Fitting a nanobody to the helices and strand of an ABM domain

The site on this ABM domain-containing protein from Pseudomonadota posed a mixed chemical problem. Methionine, phenylalanine and alanine offered nonpolar surface, charged side chains lay among them, and a neighboring strand presented backbone groups for hydrogen bonding. A binder had to cover the greasy parts without stranding the polar ones. All structures and binding effects described here were computed, and none was measured.

Target sequence: MAVTEIVRLRPAEGVDEETFLAASEVFEQDYVRHRQGFIRRTLLRGDDGDWAVIVDWATITDAEASMAAFPTDAASAPFKAVLDPATFEMKRYVVERIFEPS

Starting nanobody sequence: QVQLVESGGGLVQAGGSLRLSCAASGYIFRIFMTGWYRQAPGKERELVAGIVRSSGRTYYADSVKGRFTISRDNAKNTVYLQMNSLKPEDTAVYYCAAEDQYNPFTEYWGQGTQVTVSS

Folding the sequences together gives this model.
């Protein structure tokens, strides 16, 4: 069953938007897009310095495998360096329904 | 908070076996994956084996595949590492660590237990 991960996070102190966006793009290119079952990653900017990431996976197994590999994979380090890790919060949801425009 | 306590280390001859235990207490619901890491003198700490708490899915380093088995007993909140066919190069301090379910940058670590394999 498809799953969606929703992450809330903030950039690290002193990191500007351009630097944060560039690091997020490198992380997608070097880590996320190579993961089995990866469907889509959406980076969202809030009004008050909050950001969110939505990641869609083909299966819960694929999402869990990515999370299990994350702490030891060198490709994760540049993104970790630009975010405040204390603000990082991820929740995973099973996709129940998708509604498309008719 | 999550606390992890290792046990089962010791001295063993090459070809022998040991079983490590990692007992978890505290906020168990926060544990996504529990793993065993090892660090030999002068080397970097490396992941040896891991098990996802909810699904039981396991992961192994290539160097230990076929020799080591990670398992869990969720009723006891304990993870085990069965180490068979031990070699001198398996000598290290073995650490139990857990990755947080909501934040992969948060890890909980045990104190470590020494495993020494004599030739």
């Amino acid at each position: 069953m498809a799953v969606t991960e929703i992450v809330r996070l903030r950039p690290a102190e002193g990191v500007d938007e351009e630097t944060f966006l560039a690091a997020s793009e490198v992380f997608e290119q070097d880590y996320v897009r190579h993961r089995q079952g990866f469907i889509r990653r959406t980076l969202l900017r809030g009004d008050d310095g909050d950001w969110a990431v939505i990641v869609d996976w083909a299966t819960i197994t694929d999402a869990e495998a990515s999370m299990a590999a994350f702490p030891t994979d060198a490709a994760s380090a540049p993104f970790k360096a630009v975010l405040d890790p204390a603000t990082f919060e991820m929740k995973r949801y099973v996709v129940e329904r998708i509604f498309e425009p008719s | 908070q999550v606390q992890l306590v290792e046990s089962g280390g010791g001295l063993v001859q090459a070809g022998g076996s040991l079983r490590l235990s990692c007992a978890a207490s505290g906020y168990i619901f926060r544990i996504f994956m529990t793993g065993w890491y090892r660090q030999a003198p002068g080397k970097e700490r490396e992941l040896v084996a891991g098990i996802v708490r909810s699904s039981g899915r396991t992961y192994y380093a290539d160097s230990v595949k076929g020799r080591f088995t990670i398992s869990r007993d969720n009723a006891k909140n304990t993870v085990y590492l069965q180490m068979n066919s031990l070699k001198p190069e398996d000598t290290a301090v073995y650490y139990c660590a857990a990755e947080d379910q909501y934040n992969p940058f948060t890890e909980y670590w045990g104190q470590g237990t020494q495993v020494t394999v004599s030739s």

Numbering runs sequentially along each chain, without an antibody numbering scheme. In the starting model, the binder's CDR1, CDR2 and nearby framework faced the target's helical surface from T61 to T72, while CDR3 reached toward the target's F70, F88 and the strand carrying M90. Each design was made from the running best and compared with it.

1. Against the target, the N103R+E107Y variant was predicted to perform far worse than the running best, the starting nanobody. In CDR3, N103 had hydrogen-bonded to the backbone of the target's P85 and F88, whereas E107 only grazed target P71. The variant could not be placed reliably on the target. A long arginine may have been unable to reproduce the amide's close-range bonds, but the tyrosine could also have been responsible.

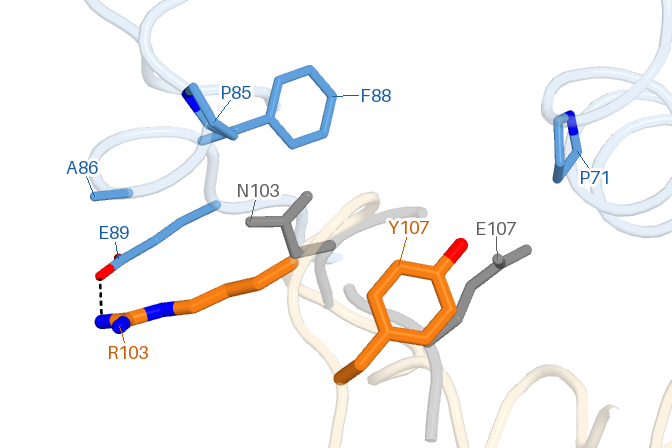
N103R+E107Y near target P71, P85 and F88, with old side chains in gray, new ones in orange and target residues in blue. Here and below, any dashes link polar atoms that lie close in one sampled model; the text counts only contacts that most of the models share.

2. There was reason to expect that E99K would make binding weaker. The CDR3 glutamate had rested against target M67 and P71, while the lysine only brushed target A68 and P71. The binder's S54 and S55 gained hydrogen bonds to target E64, and its P104 traded target F70 for M67. The new bonds evidently did not compensate, and I inferred that position 99 benefited from close contact with this nonpolar patch.

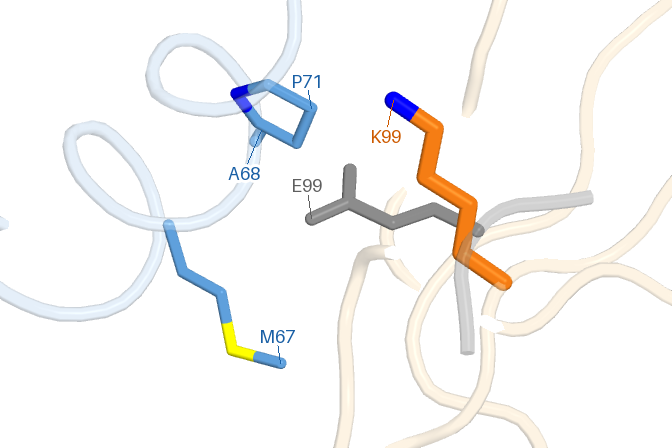
E99K beside target M67, A68 and P71.

3. Y102H seemed to leave predicted affinity about intact. This CDR3 tyrosine had formed a backbone-to-backbone hydrogen bond with target M90 and leaned on target K91. Histidine kept that bond, added another to the M90 backbone, and lay against target E89 instead. The main-chain pairing with the strand apparently tolerated a smaller, more polar ring. With no gain, the mutation was not carried forward.

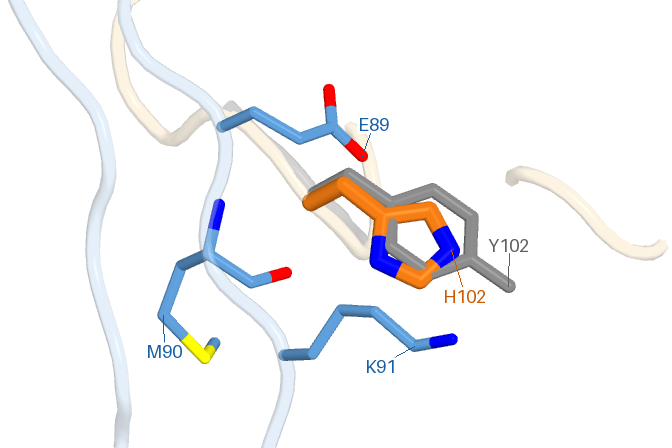
Y102H alongside target E89, M90 and K91.

4. The Q101V+Y102L+P104M variant was predicted to perform much worse than the running best. Within CDR3, Q101 had only skimmed target M67 and M90, Y102 had paired with the strand, and P104 had sat against target F70 and F88. No dependable complex emerged. Removing both a ring and a proline in so short a stretch may have reshaped the loop, though none of these mutations was tested alone.

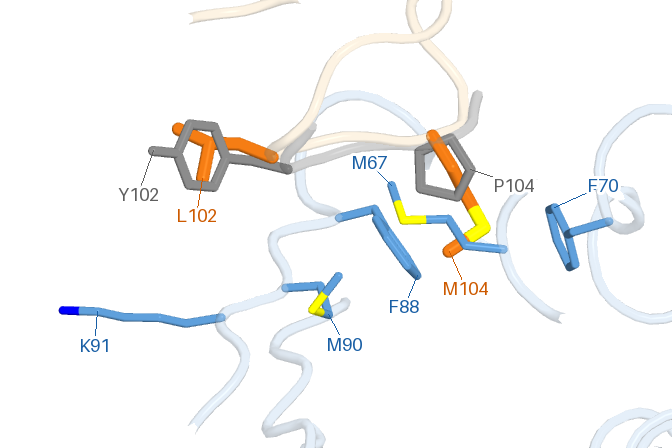
Y102L and P104M with target M67, F70, F88, M90 and K91.

5. F32V was expected to make binding far weaker. The CDR1 phenylalanine had spread across target E64, M67 and A68, and with valine the model no longer settled on a binding mode. Valine is also hydrophobic, so greasiness alone did not appear sufficient. Its short, branched side chain probably could not cover the helix as a flat ring did.

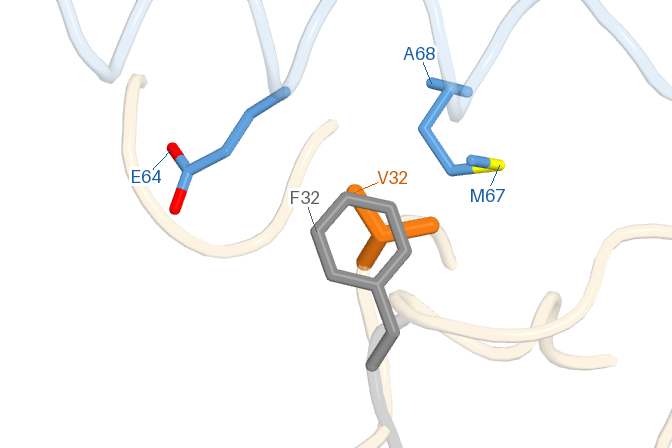
F32V facing target E64, M67 and A68.

6. Y59N seemed to diminish predicted affinity sharply. In CDR2, the tyrosine had lain against target A68, and the asparagine variant had no trustworthy placement. That was a large penalty for a modest-looking contact. An alanine leaves a helix surface open to a broad side chain, and a short polar amide was probably a poor replacement for the ring that covered it.

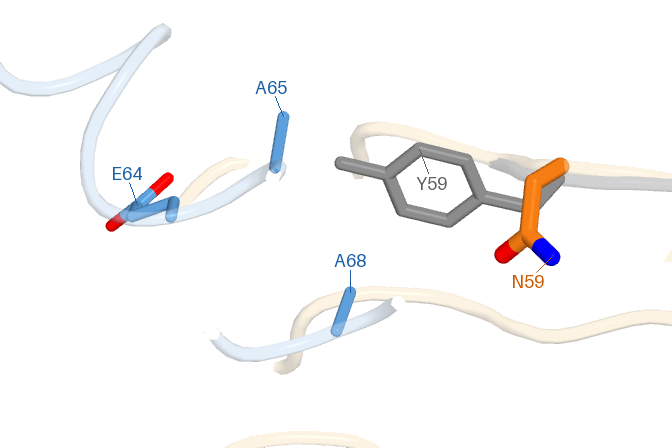
Y59N, laid onto the earlier design's pose, near target E64, A65 and A68.

7. Against the target, V52E+R57I was computed to perform far worse than the running best. In CDR2, V52 had sat at the edge of contact with target E64, while R57 had touched and hydrogen-bonded to target T61. The variant's position on the target was unresolved. Adding an acid and removing a base near E64 plausibly created repulsion, and isoleucine could not supply arginine's hydrogen bond, but these effects could not be separated.

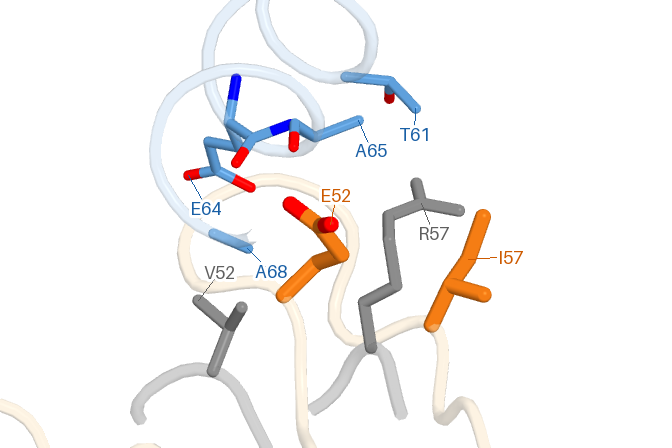
V52E+R57I, laid onto the earlier design's pose, with target T61, E64, A65 and A68.

8. There was reason to expect much weaker binding from Q101T+Y102W. The binder's Q101 had made little contact, but its neighbor Y102 had held the backbone of target M90. Again no convincing complex formed. The bulky indole or the branched threonine may have disturbed that pairing, although the earlier contacts did not reveal which.

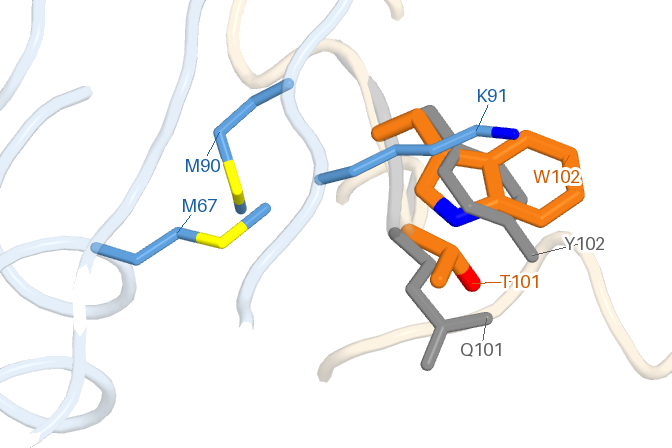
Q101T+Y102W near target M67, M90 and K91.

9. F32N+Y59I+N103V seemed to cut predicted affinity severely. It removed both binder rings that had covered target A68, along with the amide that had bonded to the backbone of target P85 and F88. The variant could not be positioned with any assurance. This agreed with designs 5 and 6, where losing either ring was already costly, and so said little about N103 itself.

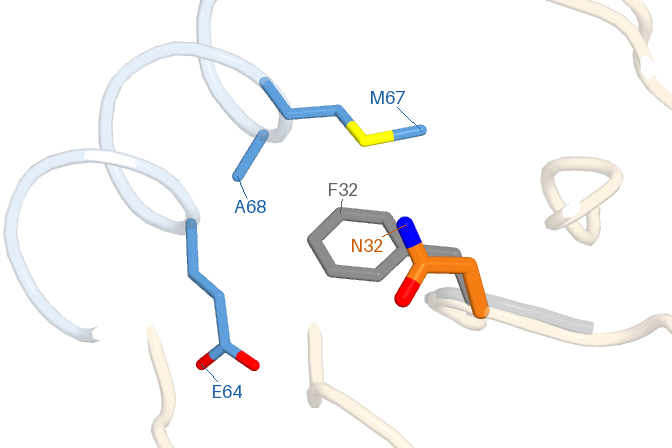
F32N, laid onto the earlier design's pose, beside target E64, M67 and A68.

10. The S54E+E99M+Y102F variant was predicted to perform better than the running best, and took its place. In CDR2, S54 had grazed target E64, and the new glutamate made no persistent contact. The binder's M99 kept the contacts with target M67 and P71, its F102 kept the M90 backbone bond and the K91 contact, and its P104 gained target M67. Methionine could plausibly cover the nonpolar patch without the cost of burying a charge, which would also fit the lysine result. Still, no mutation was isolated, and all three were carried forward.

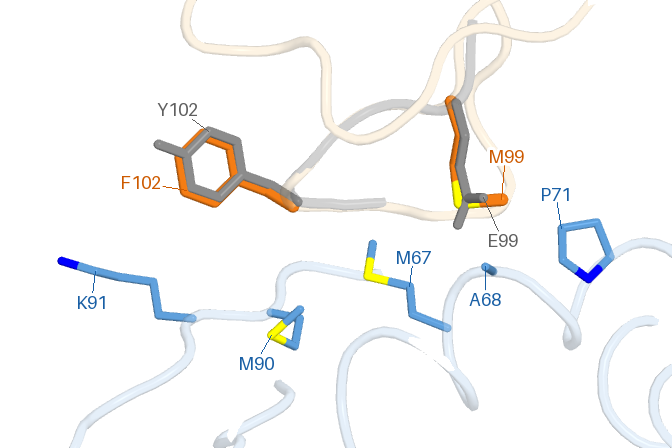
E99M and Y102F with target M67, A68, P71, M90 and K91.

11. S55F+Q101K+P104R was expected to weaken binding greatly. The binder's S55 and Q101 had been peripheral, but its P104 had nestled against target M67, F70 and F88. No reliable arrangement was found for the variant. Putting a charged arginine among those hydrophobic residues was a likely cause, though the other two mutations may have contributed.

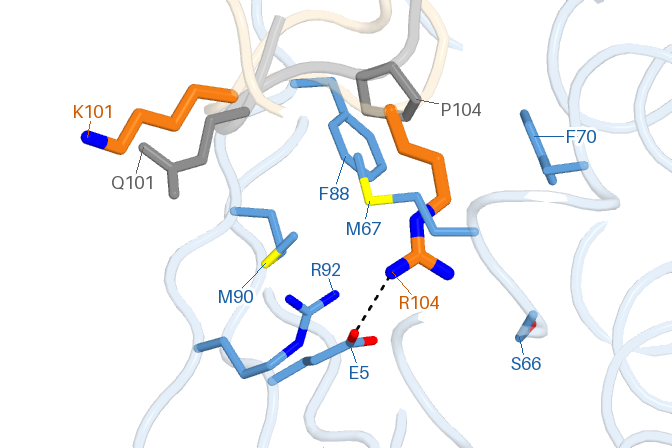
Q101K and P104R near target M67, F70, F88, M90 and R92.

12. F32Y+N103I seemed to leave predicted affinity roughly unchanged, and was not kept. The binder's Y32 stayed against target E64 and M67 and added hydrogen bonds to E64 and R92, while I103 still touched target F88 but gave up the asparagine's backbone bonds. The binder shifted: its M33 gained target M67, and its framework Y37 reached P71 and the A68 backbone. Meanwhile, binder P104 lost target M67 and F70, and binder F105 lost P85. Gains and losses may have cancelled, and N103 was evidently replaceable in this setting.

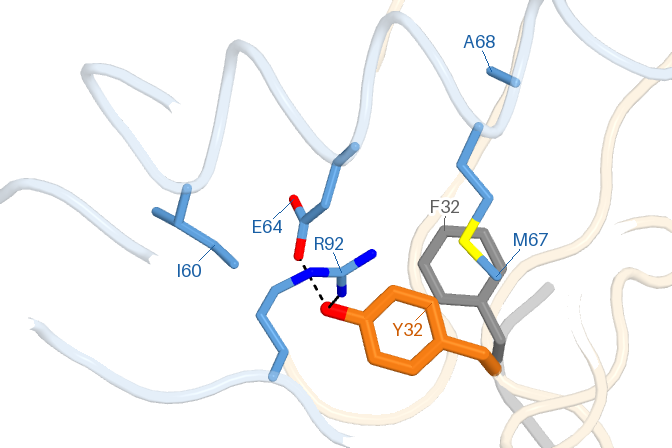
F32Y among target I60, E64, M67, A68 and R92.

13. Against the target, P104F+F105V was predicted to outperform the running best, and both CDR3 mutations were carried forward. F104 retained proline's contacts with target M67, F70 and F88 and extended to M90. The smaller V105 let go of target L83 but kept F70, K80, P85 and F88. Elsewhere, binder M33 gained target E64 and M67, binder Y37 bonded to the A68 backbone, and binder F32 lost A68. Moving the ring along by one position may have filled the hydrophobic patch better, with valine making room, but the gain belonged to the pair.

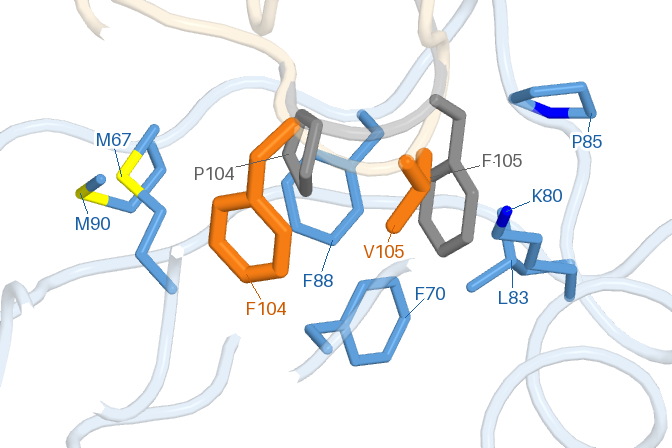
P104F+F105V with target M67, F70, K80, L83, P85, F88 and M90.

14. There was reason to expect that M33F+Y59R+T106D would make binding far weaker. By then the binder's Y59 lay along target T61, E64 and A65, hydrogen-bonding to E64. Arginine formed a salt bridge with E64 but lost T61. In CDR1, F33 kept target M67 and A68 but lost E64, and CDR3 position 106 remained marginal to target P85. Binder F32, Y37 and L47 also lost contact with target E64, P71 and A69, respectively. The salt bridge apparently could not offset a looser fit along the helices.

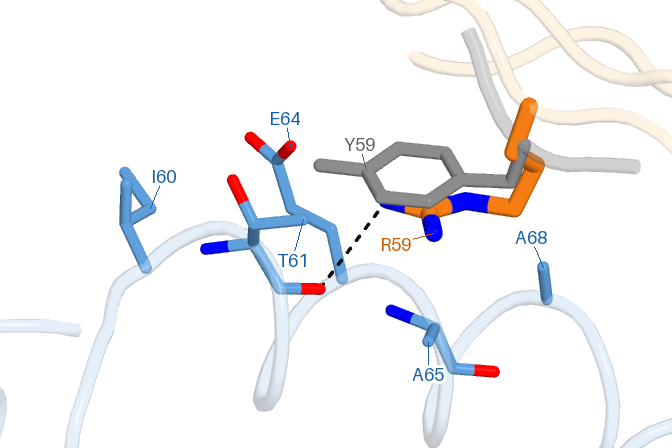
Y59R near target I60, T61, E64, A65 and A68.

15. Y59R+F104L seemed to lower predicted affinity steeply. This time the binder's R59 left the tyrosine's site, touching target A69 and hydrogen-bonding to T72 and the A68 backbone. L104 met the same target residues as phenylalanine had. Binder F32 and L47 gained target A68 and T72, respectively, but binder M33 lost E64 and M67, and Y37 lost its backbone bond. Every design lacking Y59 had fared badly, which cast suspicion on the arginine, although the smaller leucine may also have filled its site less well.

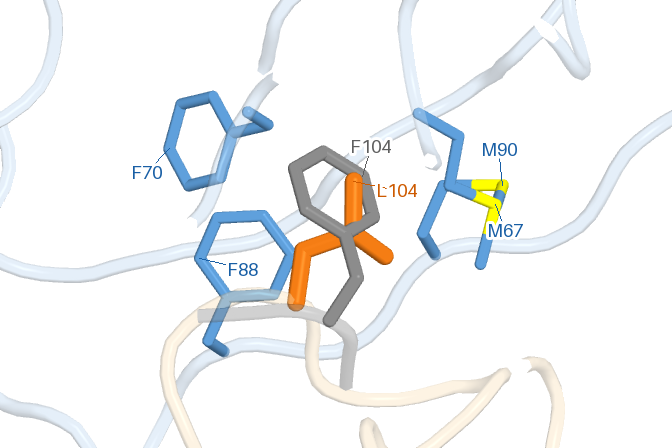
F104L beside target M67, F70, F88 and M90.

16. The F104W variant was predicted to perform better than the running best, and was kept. Tryptophan touched the same target residues as phenylalanine: M67, F70, F88 and M90. The gain could be assigned to this single mutation, but the contacts alone did not explain it. The larger indole probably covered more of the same hydrophobic surface.

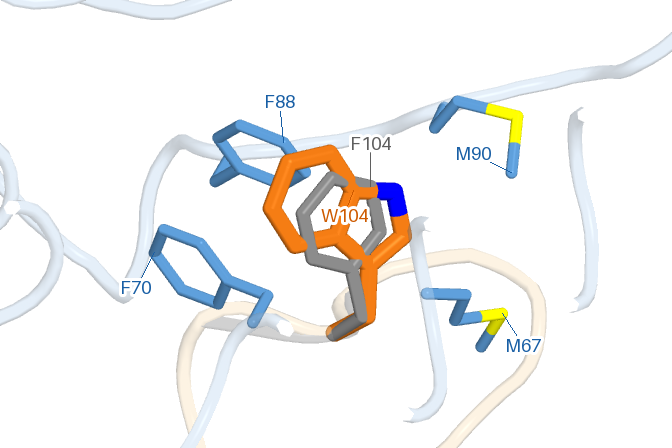
F104W with target M67, F70, F88 and M90.

Design 16 was the best overall, carrying S54E+E99M+Y102F+P104W+F105V. It was predicted to bind far better than the starting nanobody, and its interface was modelled with confidence.

Final sequence: QVQLVESGGGLVQAGGSLRLSCAASGYIFRIFMTGWYRQAPGKERELVAGIVRESGRTYYADSVKGRFTISRDNAKNTVYLQMNSLKPEDTAVYYCAAMDQFNWVTEYWGQGTQVTVSS

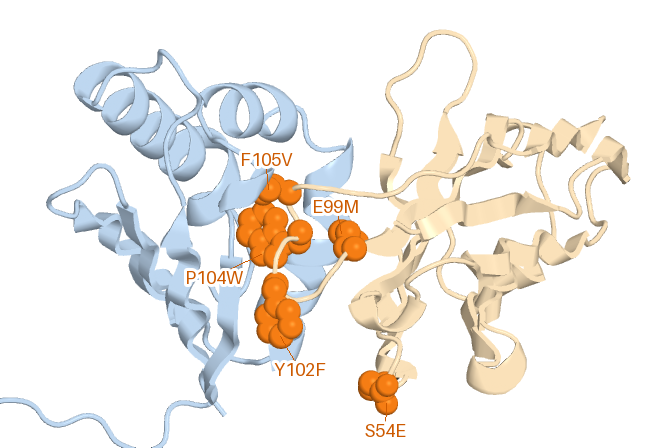
The final complex, with the target in pale blue, the binder in pale orange and side chains that differ from the start as orange spheres.

Taken together, the predictions favored a large aromatic side chain at binder position 104, against target M67, F70, F88 and M90, with a compact valine beside it at 105. They favored an uncharged methionine at 99 over target M67 and P71, and a moderately sized ring at 102, whose backbone paired with target M90. Along the helix, they favored an aromatic ring at binder position 32 and tyrosine at 59, with M33 alongside. The best model also kept polar partners at the rim: binder N103 bonded to the target backbone, while binder R57 and E107 formed salt bridges with target E64 and K80, respectively.

The clearest things to avoid were small replacements for the binder's rings at 32 and 59, and lysine at 99. Arginine at 59 or 104 and an acid at 52 also looked unfavorable, though only in combinations. In these predictions, extra hydrogen bonds or a salt bridge did not make up for a poorer fit to the target's nonpolar surface.